Researcher: The target is a MarR family transcriptional regulator from Streptomyces. Its site combines helical surface with loops, including the N-terminal stretch, and the binder is a 94-residue minibinder.

Target sequence: MDFRITAGEEQLLFVIVAHLDSGSAPTVEELSAEAGHDAHPDVASLRDKGWVLIDRQNTVIALSPMAVQAVRNLRFGQRVGA

Starting binder: SVEKIVDRLIQRVVNAFKENPGMTLEELQKEADDLIDEAKKIAEEHPGLSVEDVVNIMADAAREAAKEAKEKGEDPSIRALLLVLIALLQQYLQ

Modelled complex:
């Protein structure tokens, strides 16, 4: 797992988590439309860094086990504002 | 006080993260193990505190450090390392 993520990758990770929590696995095309720019490089980078799993259809199907635990800590600690 | 000792330990860990941006999960686990060892020492020196109490204080200090890093606009890698560090400390607590 590589922890050297960019601000764009971090923001995308939280968007992915919101989709997965709602029971919907997002495609990279859907993430790109939502972000207003091409998300393919950032999703590929998060996969290569060990944060997310993608299938052959460019669907983000899961977070890695450690990424799940890390995101739980953020959600448990209460988000203020956005 | 225990909170001040823990704050110093967490700041030393944050500085280590800043100096090693390529830290692996194995290296991060070693940092967590070292903090747990420090928690055992602190608990021995402070009657009325369990090791778990100190580890929880450490996790809280790491959460505050992650919040401060976000507020200061620091590199997202620092927040990522801190969030996983907290997860590793919580695995010890089970």
């Amino acid at each position: 797992m590589d922890f050297r993520i960019t601000a764009g990758e971090e923001q995308l990770l939280f968007v992915i988590v919101a989709h997965l929590d709602s029971g919907s696995a997002p495609t990279v095309e859907e993430l790109s439309a939502e972000a207003g720019h091409d998300a393919h490089p950032d999703v590929a980078s998060l996969r290569d860094k060990g944060w997310v799993l993608i299938d052959r259809q460019n669907t983000v199907i899961a977070l890695s086990p450690m990424a799940v635990q890390a995101v739980r800590n953020l959600r448990f600690g209460q988000r203020v504002g956005a | 006080s225990v909170e001040k000792i823990v704050d110093r330990l967490i700041q030393r860990v944050v500085n280590a993260f800043k100096e090693n941006p390529g830290m692996t999960l194995e290296e991060l686990q070693k940092e967590a193990d070292d903090l747990i060892d420090e928690a055992k020492k602190i608990a021995e020196e402070h009657p009325g505190l369990s090791v778990e109490d100190v580890v929880n204080i450490m996790a809280d200090a790491a959460r505050e450090a992650a919040k401060e890093a976000k507020e200061k606009g620091e590199d997202p890698s620092i927040r990522a390392l801190l969030l996983v560090l907290i997860a590793l400390l919580q695995q010890y607590l089970q």

How do they meet?

Modeller: All structures and effects here come from computation, not from experiment. The binder's fourth helix lies across target Ile5, Trp51, Met66, Gln69 and Asn73, and its Arg79 forms a salt bridge with target Glu10. Binder Leu25, Leu28, Leu81 and Val84 gather around target Phe3.

Researcher: What do the binder mutations L25A, L28Y and L81I do?

Modeller: They are expected to reduce affinity. All three leucines, from helices 2 and 4, contact target Phe3, and the mutant has no reliable pose. Shrinking one, enlarging another and changing the branching of the third may spoil the fit around that ring.

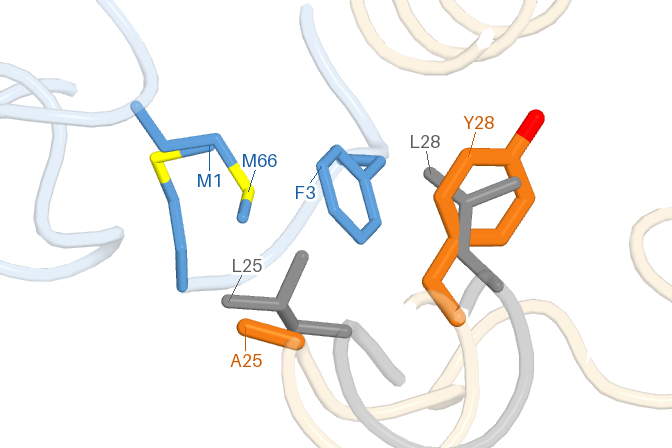
L25A and L28Y near target Met1, Phe3 and Met66, with old side chains gray, new ones orange and target residues blue. These views use one predicted model apiece and draw its polar contacts as dashes; only those that persist from model to model count as bonds in the text.

Researcher: What about G22Y with A87M?

Modeller: Predicted affinity decreases, so the starting design stays. Binder Gly22, in a loop, grazes target Arg4, while binder Ala87 rests against target Gln69. Both mutations add bulk, but the mutant's placement is too uncertain to show whether either causes crowding.

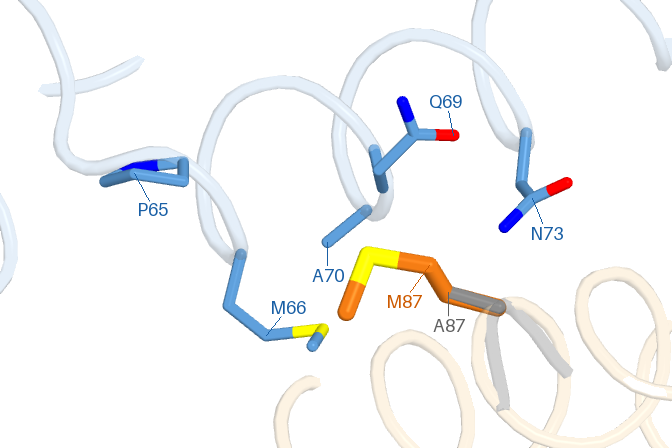
A87M laid onto the earlier design's pose, near target Met66, Gln69, Ala70 and Asn73.

Researcher: And L81M with I86M?

Modeller: Predicted affinity increases, and this becomes the best design so far. On helix 4, Met81 keeps the contact with target Phe3 and Met86 the one with target Asn73. Binder Phe17 now meets that same phenylalanine as binder Leu25 slips away, and binder Pro76 loses target Glu10. Flexible, unbranched methionines may settle more easily here, though neither can be credited alone.

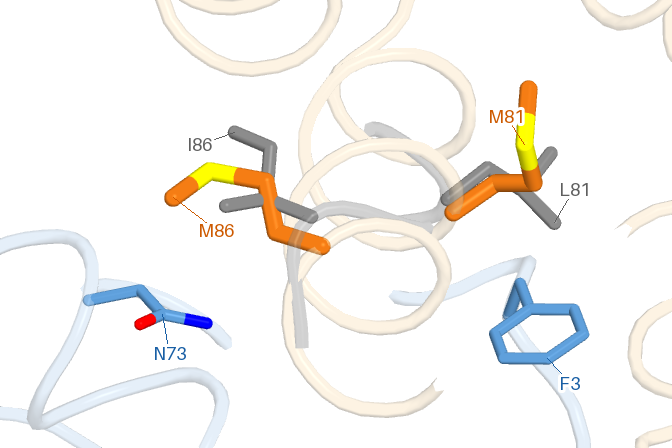
I86M and L81M with target Phe3 and Asn73.

Researcher: With both methionines carried forward, how do G22E and L25I fare?

Modeller: This mutant is expected to be a weaker binder. Both positions previously make only glancing contact. Now Glu22 forms a salt bridge with target Arg4, and Ile25 lies against target Phe3. These look like gains, so the contacts don't explain the result.

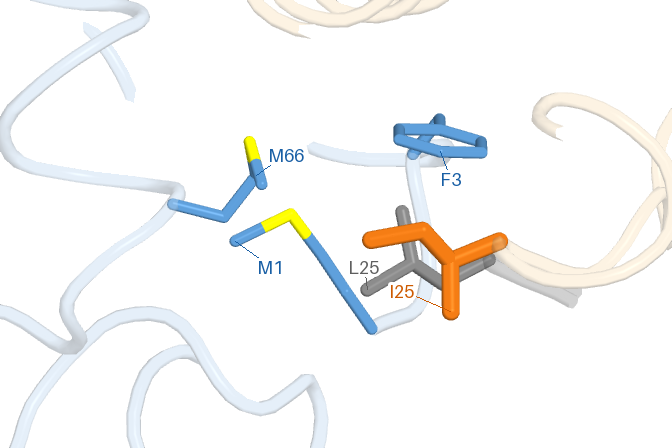
L25I with target Met1, Phe3 and Met66.

Researcher: What happens with F17L, D37A and A80M?

Modeller: They are expected to reduce affinity. In the best design so far, binder Phe17 reaches from helix 1 to target Phe3, binder Ala80 sits against target Ile5 and Trp51, and binder Asp37 has no lasting target contact. The mutant cannot be placed reliably. Losing the aromatic pairing may matter, but the three effects are inseparable.

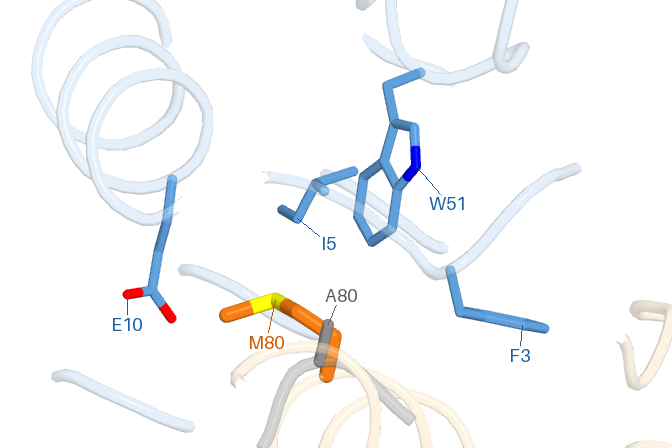
A80M with target Phe3, Ile5, Glu10 and Trp51.

Researcher: How about R79E, M81I and A87G, all in helix 4?

Modeller: Predicted affinity decreases sharply, and no dependable pose emerges. R79E puts a negative charge where the binder had a salt bridge to target Glu10, which plausibly causes repulsion. M81I adds branching beside target Phe3, while A87G removes the methyl group that meets target Gln69.

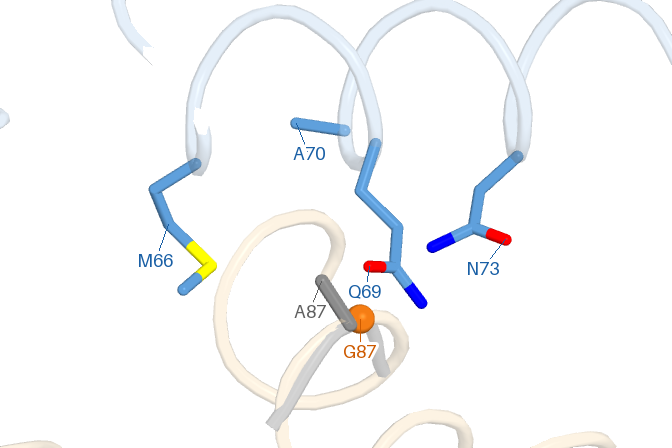
A87G laid onto the earlier design's pose, near target Met66, Gln69, Ala70 and Asn73.

Researcher: And F17L, M81R and Q90I?

Modeller: This is expected to be a much weaker binder. Binder Phe17 and Met81 give target Phe3 nonpolar surroundings, where a charged arginine probably fits poorly. Isoleucine also cannot make the side-chain hydrogen bond from binder Gln90 to target Asn73. The mutant's own contacts are unresolved.

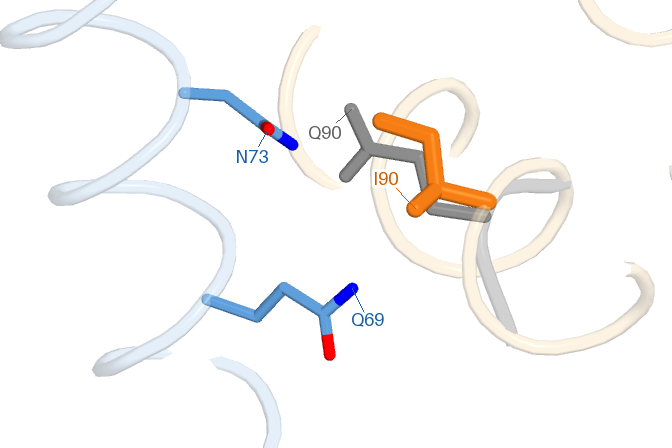
Q90I laid onto the earlier design's pose, near target Gln69 and Asn73.

Researcher: What do K67Y and A87T give?

Modeller: A decrease in predicted affinity. Binder Lys67, on helix 3, only brushes target Gly77, and binder Ala87 lies against target Gln69. Threonine branches close to the backbone and may suit this helical spot less well than alanine, though there is no trustworthy pose to confirm it.

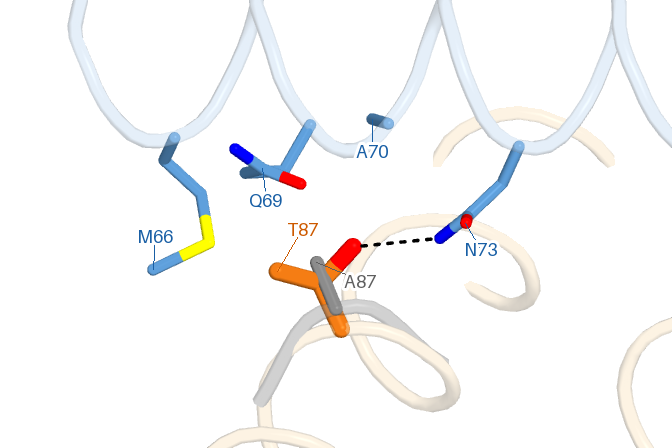
A87T with target Met66, Gln69, Ala70 and Asn73.

Researcher: How does the mutant with M23L, P76M and M86T compare?

Modeller: Its predicted affinity is far lower. Beforehand, the binder's loop residue Met23 skims target Phe3, its Pro76 meets target Thr6 and Ala7, and its Met86 lies on target Asn73. The shorter threonine might lose that reach, but the new arrangement is uncertain.

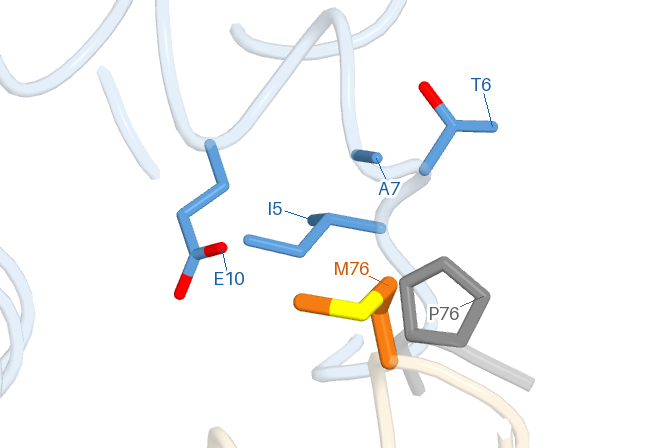
P76M with target Ile5, Thr6, Ala7 and Glu10.

Researcher: What about T24V and Q91S?

Modeller: They are expected to reduce affinity greatly, and the mutant lacks a convincing pose. Binder Thr24 hardly reaches target Met1 and Phe3, and binder Gln91 is just as marginal against target Met66 and Gln69. Such faint contacts don't account for so large a loss.

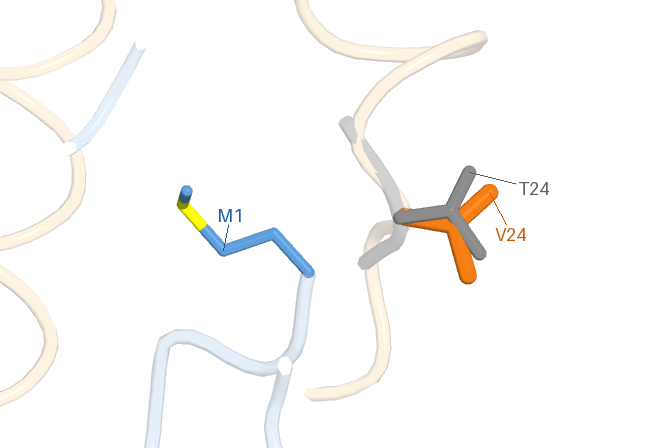
T24V with target Met1.

Researcher: And M23F with L25V?

Modeller: Predicted affinity drops steeply. Binder Met23 and Leu25 lie at the fringe of target Phe3, with the leucine also near target Met1 and Met66. The mutations could disturb how the loop joins helix 2, but without a reliable placement the cause stays open.

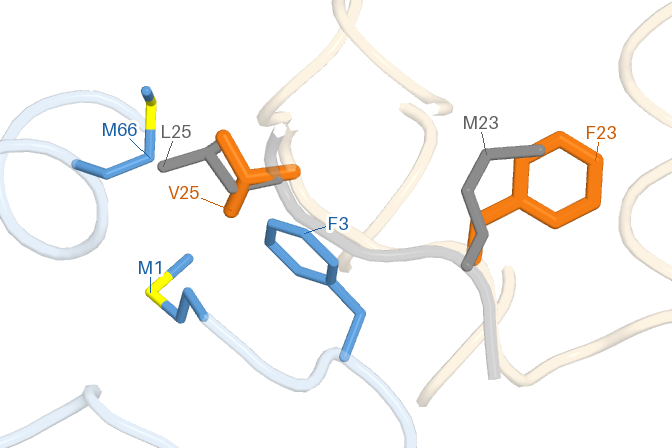
L25V and M23F with target Met1, Phe3 and Met66.

Researcher: What comes of G22H and M86T?

Modeller: The mutant is expected to bind much more weakly, and its pose is uncertain. Histidine replaces a flexible loop glycine near target Arg4, and threonine replaces the methionine against target Asn73. Both mutants carrying M86T fare very poorly, which casts suspicion on it without isolating it.

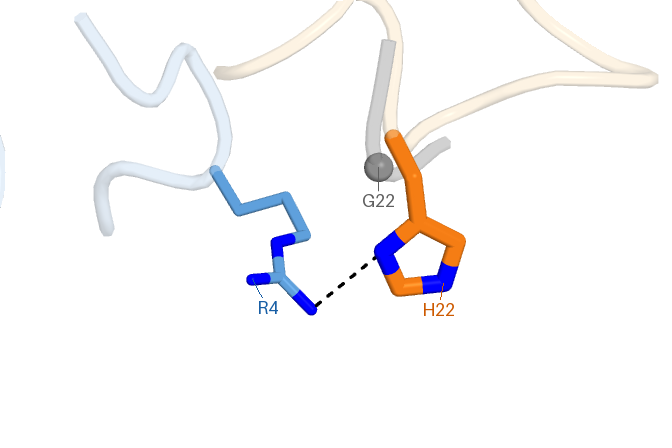
G22H with target Arg4.

Researcher: How do L25E and M81W fare?

Modeller: Predicted affinity decreases substantially. Binder Met81 contacts target Phe3, and binder Leu25 is at the edge of the same nonpolar patch. The new contacts can't be assigned, but a charge and a bulky double ring may both be hard to accommodate there.

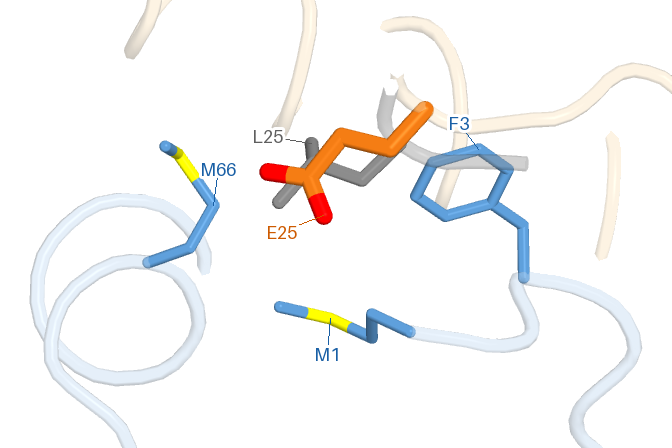
L25E with target Met1, Phe3 and Met66.

Researcher: What about K67R, V84K and L88F?

Modeller: This is expected to be a far weaker binder, with no settled pose. Binder Lys67 is peripheral, but binder Val84 touches target Phe3 and Met66, and binder Leu88 also meets that methionine. Burying a lysine there is a likely cost, and the larger phenylalanine could add crowding.

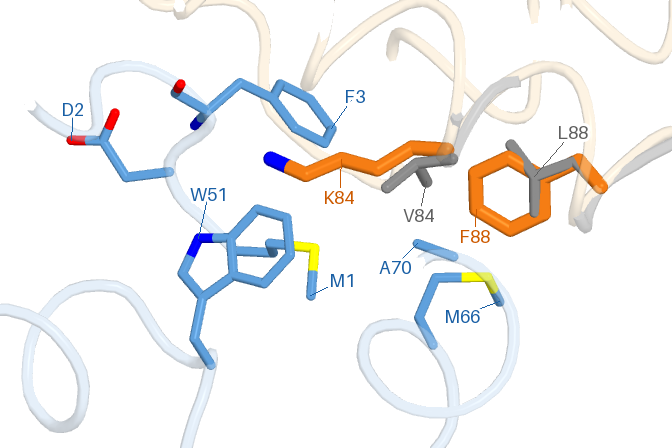
V84K and L88F laid onto the earlier design's pose, near target Phe3, Trp51, Met66 and Ala70.

Researcher: And P76A, A80M and L83G?

Modeller: They are expected to enhance affinity greatly, making this the best design so far. Binder Met80 keeps the alanine's contacts with target Ile5 and Trp51 and extends to target Glu10 and Leu74. Binder Gly83 gives up the leucine's contacts with target Ala70 and Leu74 but retains the backbone hydrogen bond to target Asn73. Binder Ala76 meets target Glu10, where proline met Thr6 and Ala7. On helix 3, binder Lys70 gains packing and a hydrogen bond with target Gln78.

Since A80M also appears in the losing mutant with F17L and D37A, context seems to matter. Removing the leucine may free room for methionine to reach target Leu74, though no mutant isolates that.

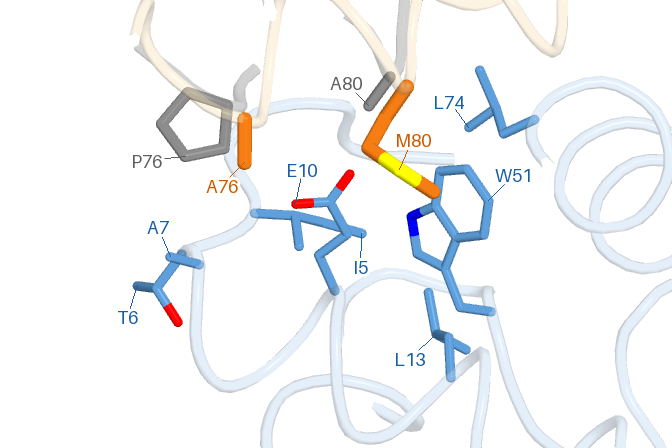
A80M and P76A with target Ile5, Thr6, Ala7, Glu10, Trp51 and Leu74.

Researcher: Keeping those three as well, what do K70H and A87M do?

Modeller: Predicted affinity falls sharply. Binder His70 scarcely reaches target Gln78, losing the lysine's hydrogen bond and packing. Binder Met87 keeps target Gln69 and adds target Met66, which binder Leu25 also gains. However, binder Leu88 loses that methionine, and binder Gln90 loses a hydrogen bond to target Gln69. The larger side chain may be displacing its neighbours.

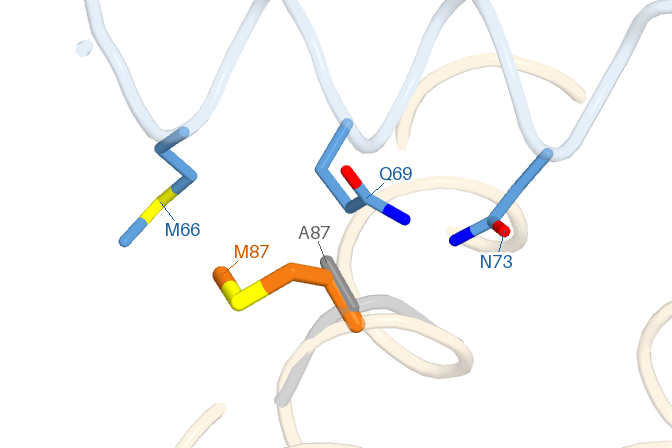
A87M with target Met66, Gln69 and Asn73.

Researcher: How about P21D, T24I and K67I?

Modeller: They are expected to reduce affinity. Binder Asp21 trades proline's packing against target Arg4 for a salt bridge, and position 24 stays marginal. Binder Ile67 takes over target Phe76 from binder Arg63, which now hydrogen-bonds to the backbone of target Asn73. Binder Leu25 gains contact with target Phe3 and a backbone hydrogen bond with target Met1. Yet binder Lys70 lets go of target Gln78, which may outweigh these additions.

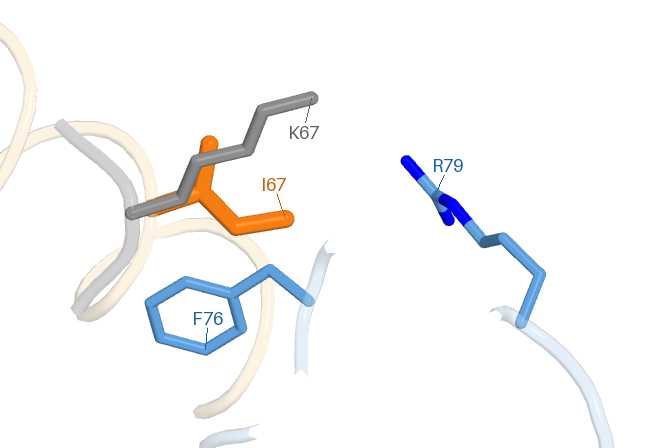
K67I with target Phe76 and target Arg79.

Researcher: And D75L with A76Y?

Modeller: This is expected to be a weaker binder. Loop position 75 loses its faint touch on target Ile5, and binder Tyr76 lies against target Ala7 instead of Glu10. Binder Arg63 gains the hydrogen bond to the backbone of target Asn73, while binder Lys70 again loses target Gln78, suggesting an unfavorable shift across the interface.

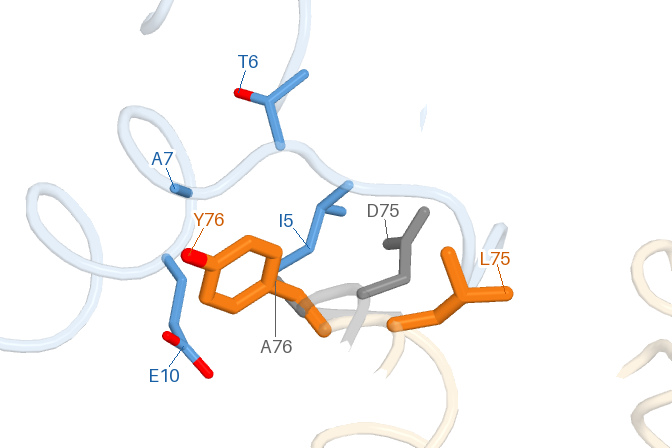
A76Y and D75L with target Ile5, Thr6, Ala7 and Glu10.

Researcher: Which design is best overall?

Modeller: The one carrying P76A, A80M, L81M, L83G and I86M. It has a confidently modelled interface and is expected to be a much stronger binder than the start.

Final binder: SVEKIVDRLIQRVVNAFKENPGMTLEELQKEADDLIDEAKKIAEEHPGLSVEDVVNIMADAAREAAKEAKEKGEDASIRMMLGVLMALLQQYLQ

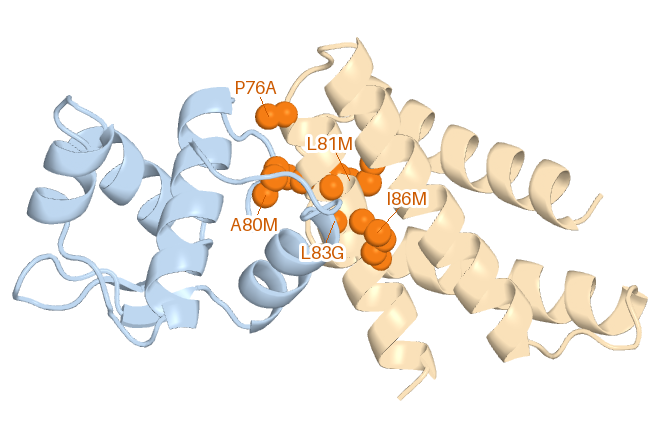
The whole final complex, with the target pale blue, the binder pale orange and side chains that differ from the start as orange spheres.

Researcher: What does this target want from a binder?

Modeller: The predictions favor an interface carried by helix 4, with a long nonpolar Met80 reaching target Ile5, Trp51 and Leu74, accompanied by small residues at binder positions 76, 83 and 87. They favor hydrophobic cover for target Phe3 and Met66 from binder Phe17, Leu28, Val84 and Leu88, along with methionines at 81 and 86. Around this core, long polar side chains link binder Arg79 to target Glu10, binder Lys70 to target Gln78, and binder Gln90 to target Gln69 and Asn73.

Because the mutations come in groups, single-position lessons are inferences. Still, the predictions disfavor charges at binder positions 25, 81 and 84, charge reversal at 79, isoleucine or tryptophan at 81, threonine at 86 and replacing Ala87. Nor do they reward the mutants that add a salt bridge to target Arg4, or those that gain contacts elsewhere while giving up target Gln78.